# Side-chain swaps in a minibinder against the Lon protease 2 proteolytic domain

The target was the proteolytic domain of Lon protease 2 from Sorangium cellulosum.

Target sequence: TLQPGVATGLAWTPAGGEILFIEATKMPGKGNVVLTGNMRNVMQESASTAVSFVRSKADRLHLDPEWLKEIDLHVHIPQHGTPKDGPSAGVTMFAAVASLLLGAPVRSDVAMTGEISLRGRVMPVGGVKEKLLAAHRAGIRHVLIPAKNRRDLEDVPQDVKDQIKITMVSSMEEILPLVLEP

Starting binder: QDFAEFAKAFREAYKERVKDLPPDERAKKLKLMERFLDIYPEDPDFPKRFTLEDLERMVDFQARLAGVPDERRQ

In silico complex, binder last:
């Protein structure tokens, strides 16, 4: 079982697909957000968007907005090679931050990929086949992908699709109930 | 399979899932379930994206955020 604030994503690099862990922690502070783990510009923007989205939904998540002003958040990607970039970890960053703030672990058997918008939409990403192959190699049993990537599943081997539950999501409201432990 | 048949199956499954909760908590969860189903009444793709278990998680999550206890412990 993962600690709250840890989520499993999927990345696509020149070497193929790979598992990506996102770690979030909090500390007393003034509402600052620190990003580390060799993130380049697009991924940093994705992290900031995920944090902003969680803050904008504080009432719906039953989070005290005054408390959120009194903590700093640190989002870290444990690094194991080249710098990471791209928007497709947005849903994973959202899940990690929400998990942390709600105190609810993300399921260890789920991985996800998707770009998020400030309006809570899950946007399509590249590399779906490679990402699912990586999830399969890692023994992941449940993967969330953007609904707008449905056609990319046509390129995925059937044995992979038979061994992984693939859930297509179109909005951020769909993600937390699917990935958080009860 | 259309949404109406899927929704009927989900209502039956969810009513069974919550049948042993205290009456006020059960009523709140059933109300949240109906509100959730009102979001997708004409989405023919909905049953293809989610299983009944997924929908149960979605309703339970909304209830948890609203402070309705989950008495199905252990």
């Amino acid at each position: 079982t993962l600690q709250p604030g840890v989520a499993t994503g999927l990345a696509w690099t020149p070497a193929g697909g790979e598992i990506l862990f996102i770690e979030a922690t909090k500390m007393p502070g003034k509402g600052n957000v620190v990003l580390t783990g060799n993130m380049r510009n697009v991924m940093q923007e994705s992290a900031s968007t995920a944090v902003s989205f969680v803050r904008s939904k504080a009432d719906r998540l039953h989070l005290d907005p005054e408390w959120l002003k009194e903590i700093d958040l640190h989002v870290h990607i444990p690094q194991h090679g080249t710098p990471k970039d791209g928007p497709s970890a947005g849903v994973t960053m959202f899940a990690a931050v929400a998990s942390l703030l709600l105190g609810a672990p993300v399921r260890s058997d789920v991985a996800m990929t998707g770009e998020i918008s400030l309006r809570g939409r899950v946007m399509p990403v590249g590399g779906v086949k490679e990402k699912l192959l990586a999830a399969h190699r890692a023994g992941i049993r449940h993967v969330l992908i953007p609904a707008k990537n449905r056609r990319d599943l046509e390129d995925v081997p059937q044995d992979v699709k038979d061994q992984i539950k693939i859930t297509m999501v179109s909005s951020m409201e769909e993600i937390l109930p699917l990935v958080l432990e009860p | 399979q259309d949404f109406a048949e899927f929704a009927k199956a989900f209502r039956e499954a969810y009513k069974e899932r919550v049948k042993d909760l205290p009456p006020d908590e059960r009523a709140k969860k059933l109300k949240l379930m109906e509100r959730f189903l009102d979001i997708y009444p004409e989405d023919p793709d909905f049953p293809k994206r989610f299983t009944l278990e997924d929908l149960e998680r979605m309703v339970d999550f909304q209830a948890r955020l609203a402070g309705v206890p989950d008495e199905r412990r252990q």

All structures were computed rather than measured, so every effect on binding is a prediction.

## Helix 3 and the loop before it

The first design, T51→W/F61→M, was predicted to be severely damaging relative to the starting binder. F61, on binder helix 3, had rested against a nonpolar target patch formed by L176, P177 and L180, while loop residue T51 only grazed target K165. The altered binder could not be placed reliably. Losing the aromatic ring or adding a bulky tryptophan could each have been responsible.

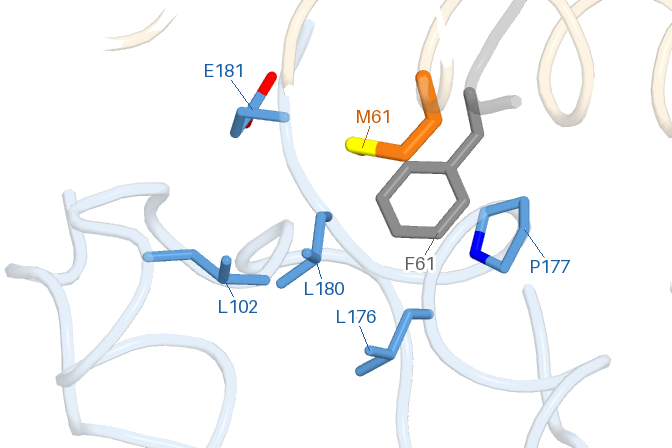
F61→M near target L176, P177 and L180, with the old side chain in gray, the new one in orange and target residues in blue. These views use one predicted model apiece and draw its polar contacts as dashes; the description keeps to bonds found in a majority of the models.

R49→T/R57→I also came out as highly damaging in the prediction, with no dependable binding mode. Binder loop residue R49 had lain against target M168, hydrogen-bonded to its backbone and formed a salt bridge with target E174, which neutral threonine cannot do. Any relief from removing binder R57's positive charge beside target R107 apparently did not compensate.

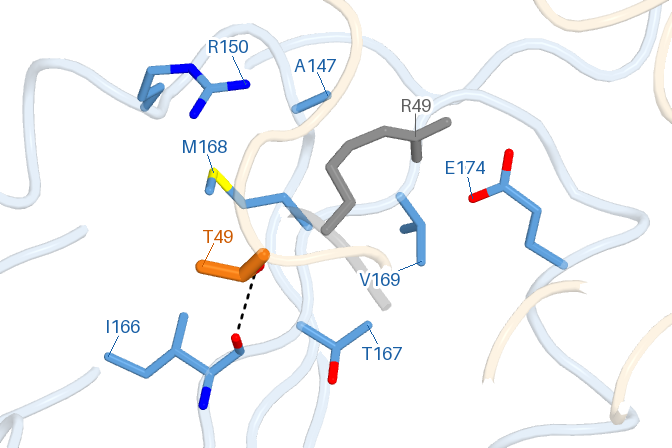
R49→T with target R150, M168 and E174.

For Y40→N/M58→Y, the predicted effect was again very damaging. Binder M58 had nestled against target E174, P177 and L178, whereas Y40, on helix 2, merely brushed E174. A rigid tyrosine may not fit where flexible methionine did, although the new complex was too uncertain to show this.

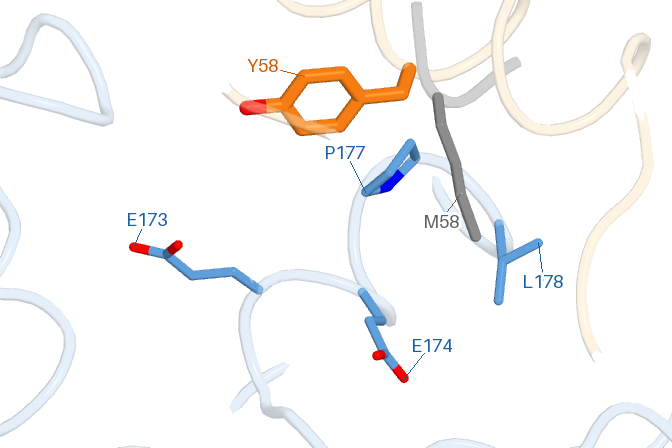
M58→Y with target E174, P177 and L178.

The adjacent loop swaps F50→P/T51→D were predicted to be severely damaging and left the binder's position unresolved. Binder F50 had covered target T167 and E174. Proline removes that aromatic surface and constrains the backbone, a plausible cause, but its effect was not separated from that of the new aspartate.

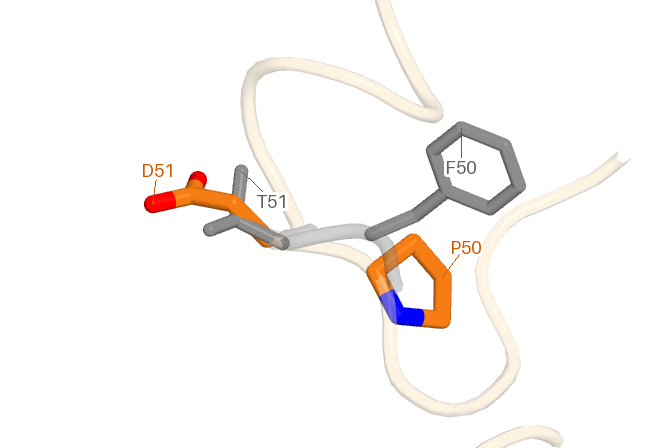
F50→P/T51→D, with the old binder overlaid on the new pose and no target residue near enough to draw.

Modelling found R49→V/F61→S strongly damaging too, and gave no trustworthy complex. Valine cannot reproduce the arginine's salt bridge to target E174, and small, polar serine offers little to target L176, P177 and L180. Either loss could have mattered.

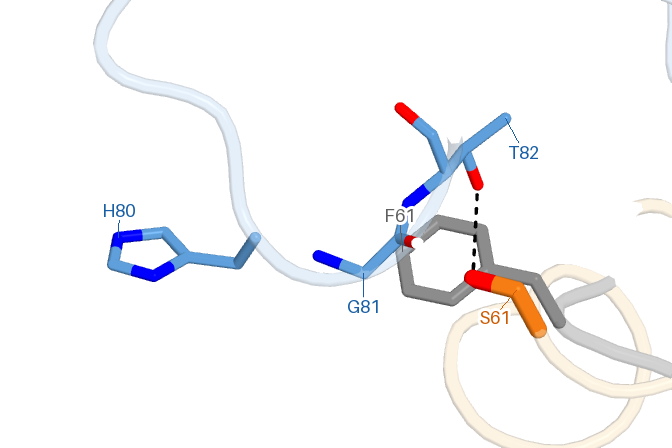
F61→S with target H80, G81 and T82, the old binder overlaid on the new pose.

## Helix 2 and the rim of the interface

Y40→R/E56→D was predicted to be highly damaging, and no reliable arrangement emerged. Binder Y40 had only skimmed target E174, and E56 on helix 3 had no persistent partner, so the contacts did not explain an effect this large.

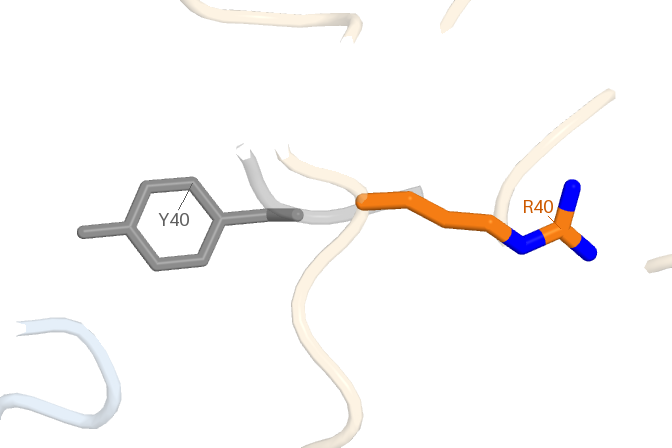
Y40→R, with the old binder overlaid on the new pose and no target residue within drawing range.

Y40→H/R49→N was predicted to be tolerated, about level with the starting binder, which remained the current lead. Binder H40 made no lasting contact. N49 gave up the salt bridge to target E174 and the backbone hydrogen bond to M168, but still lay against M168 and hydrogen-bonded to target R150.

Elsewhere, binder K48 met target R150, and binder R64 and R72 met P182, while F61 left target L180 and R64 lost its bond to the E181 backbone. These gains and losses may have balanced, and arginine at position 49 appeared replaceable in this setting.

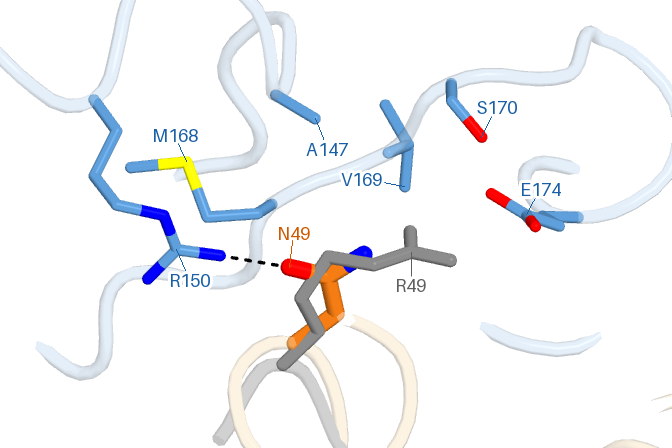
R49→N with target R150, M168 and E174.

The prediction for F36→L/Q62→D was advantageous, and this design became the current lead. On binder helix 3, Q62 had lacked a steady partner, whereas D62 formed a salt bridge with target R60. Position 36 on helix 2 had no lasting target contact before or after. The new charge pair was therefore the likelier explanation, though neither swap was tested alone.

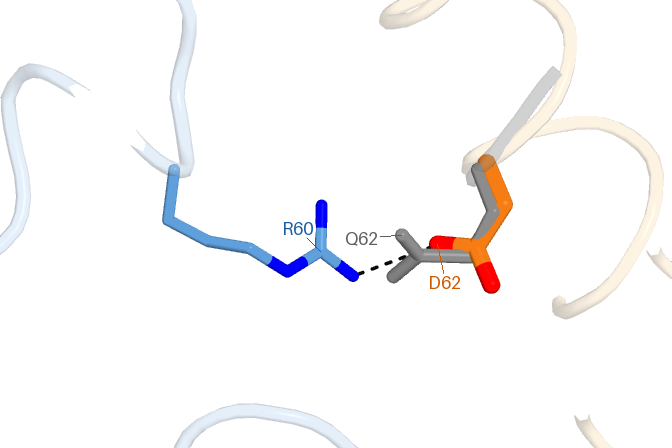
Q62→D with target R60.

Added to that lead, D2→S/P41→E was predicted to be advantageous and was carried forward. Neither position, one near the binder's N terminus and the other on helix 2, engaged the target before or after. However, binder Y40 gained a hydrogen bond to target E174. Replacing the neighboring proline may have let the helix adjust and present the tyrosine hydroxyl better.

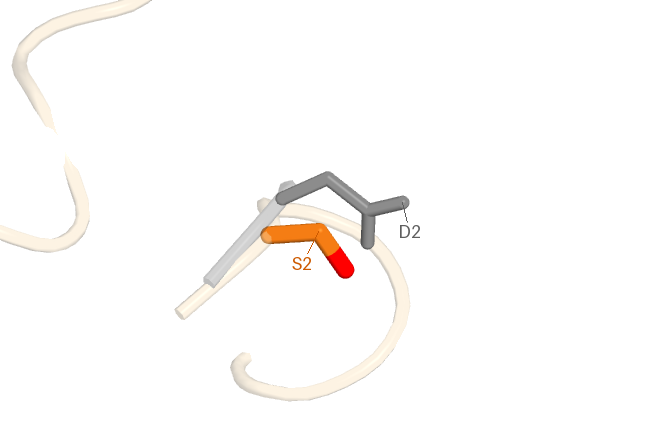
D2→S, with no target residue close enough to draw.

## The contact face of helix 3 and its flanking loops

Against the current lead, F46→Y/M58→L was predicted to be damaging. Binder L58 still touched target E174 and P177 but no longer L178, suggesting that branched leucine lacked methionine's reach. Loop position 46 had no stable target contact in either form.

The binder also lost the salt bridge from D45 to target R150 and the hydrogen bond from R64 to the target E181 backbone. A like-charge approach between binder K48 and target R150 appeared as one between binder R35 and target R60 vanished. New contacts from binder R57 to L178 and from L65 to target H62 seemingly did not make up the difference.

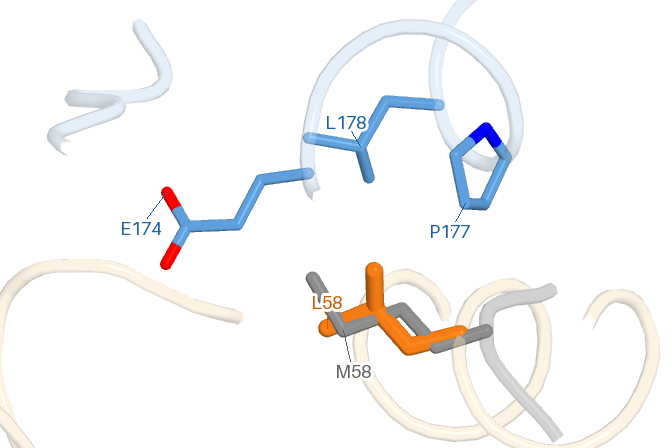
M58→L with target E174, P177 and L178.

F46→Y/A66→L was likewise computed to be damaging. Binder Y46 again found no partner, and L66 on helix 3 only grazed target H62, as alanine had. Binder D45, D70 and R72 gained contacts with target R150, D64 and L63, respectively, so the contacts offered no clear reason for the decline. F46→Y, shared with the previous design, was a possible but unproven cause.

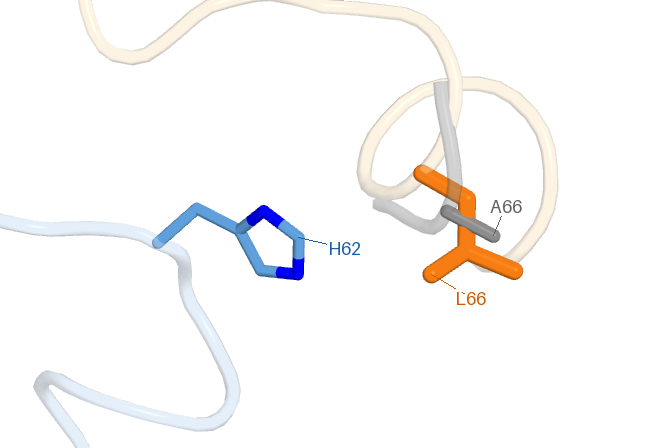
A66→L with target H62.

The double leucine design, M58→L/F61→L, was predicted to be severely damaging and could not be positioned with confidence. The original binder side chains had together covered target E174, L176, P177 and L178. Leucine retains their nonpolar character, so the result suggested that shape and reach also mattered on this patch.

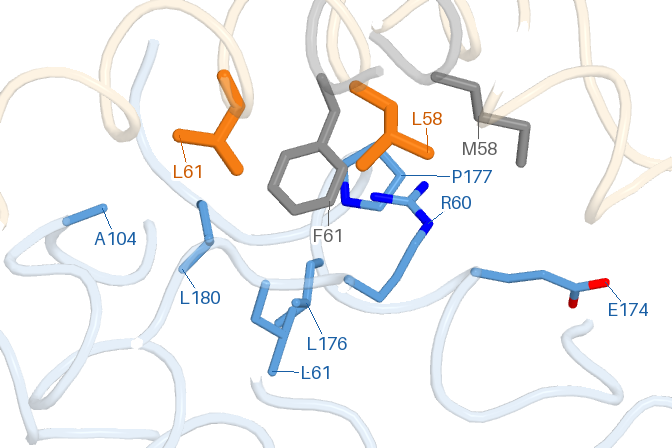
M58→L/F61→L with target E174, L176, P177 and L180.

A very damaging effect was predicted for D54→I/D70→W, which yielded no credible complex. Binder D54 on helix 3 had paired with target K165 and leaned on L178, while loop residue D70 scarcely reached target P182. Isoleucine cannot keep that salt bridge, though the large tryptophan may also have contributed.

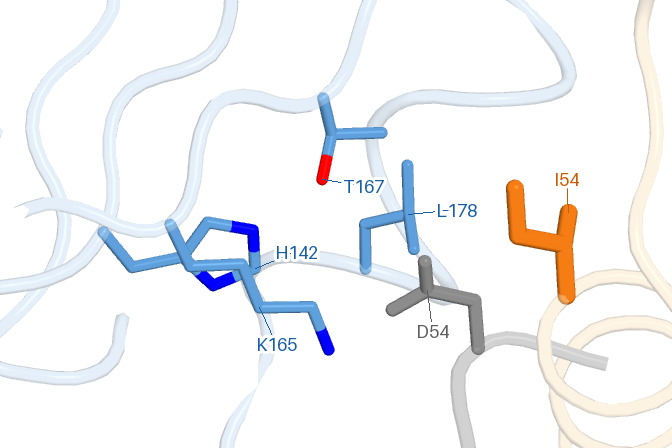
D54→I with target H142, K165, T167 and L178.

## The loop facing the target strand

F50→R/M58→L was predicted to be strongly damaging, with the binder's placement left uncertain. In the current lead, F50 sat against target T167, E174 and L178. Because M58→L had earlier been compatible with a defined complex, suspicion fell on putting charged arginine in the ring's place, or on the combination.

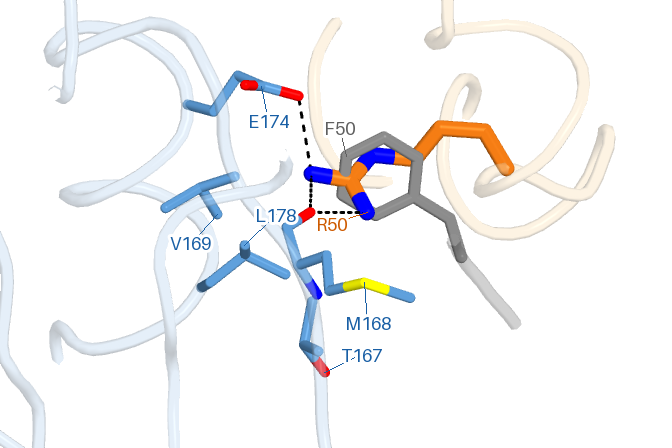
F50→R with target T167, E174 and L178.

F50→R/F61→M was also highly damaging in the prediction and produced no convincing pose. It removed the binder's aromatic rings from both the target T167 region and the L176 and P177 patch. Those rings may have served as anchors, although the paired swaps concealed their separate contributions.

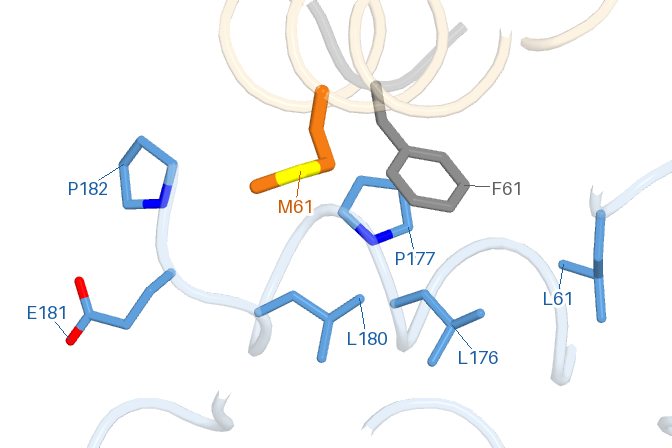
F61→M with target L176, P177 and L180.

I39→A/T51→D was predicted to be advantageous and became the current lead. Where binder T51 had only brushed target K165, D51 formed a salt bridge with it. Position 39 on helix 2 had no steady target contact either way, and the like-charge approach of binder R35 to target R60 disappeared. Both electrostatic changes could have helped. The result also pointed to proline as the likelier problem in F50→P/T51→D.

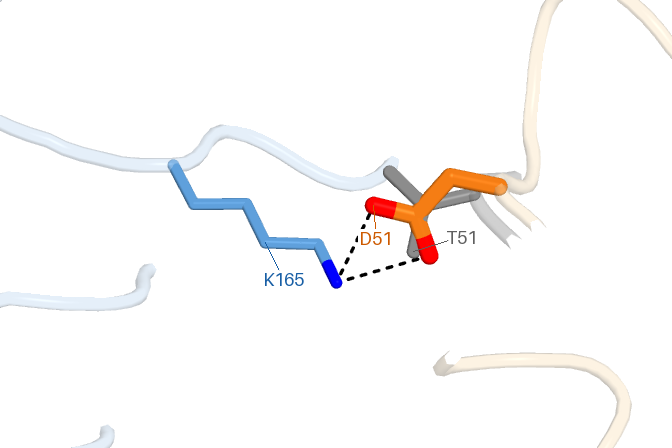
T51→D with target K165.

## The interface as a whole

The best design combined D2→S/F36→L/I39→A/P41→E/T51→D/Q62→D, a set predicted to be strongly advantageous over the start. Its modelled interface was of moderate confidence.

Final binder: QSFAEFAKAFREAYKERVKDLPPDERAKKLKLMERLLDAYEEDPDFPKRFDLEDLERMVDFDARLAGVPDERRQ

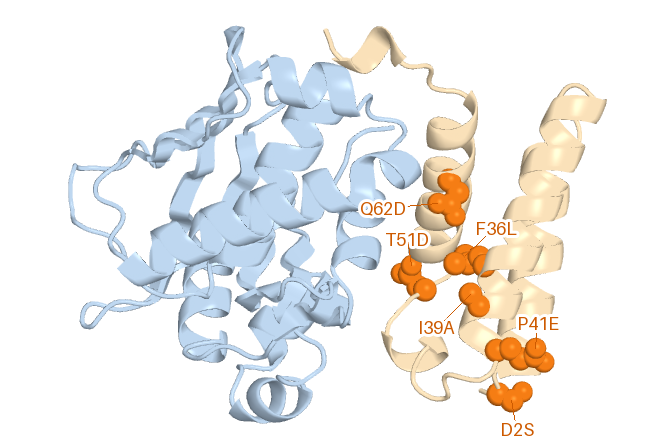
The final complex, with the target in pale blue, the binder in pale orange and side chains that differ from the start as orange spheres.

The predictions favored a nonpolar binder core: F50 against target T167 and E174, M58 against P177 and L178, and F61 against L176 and P177. Binder L65 also rested on target L61, and R64 bonded to the target E181 backbone, but neither was varied.

Around that core, they favored acidic side chains facing the target's basic residues, with binder D51, E53 and D54 at K165, and D62 at R60. Binder Y40 supplied a hydrogen bond to target E174. Position 49 suited a hydrogen-bonding side chain able to lie against target M168, either arginine or, alongside H40, asparagine.

The predictions disfavored every design that replaced binder F50, M58 or F61, even with other nonpolar residues, as well as those carrying D54→I or F46→Y. These are the swaps to avoid, with the caution that each was judged only as part of a pair.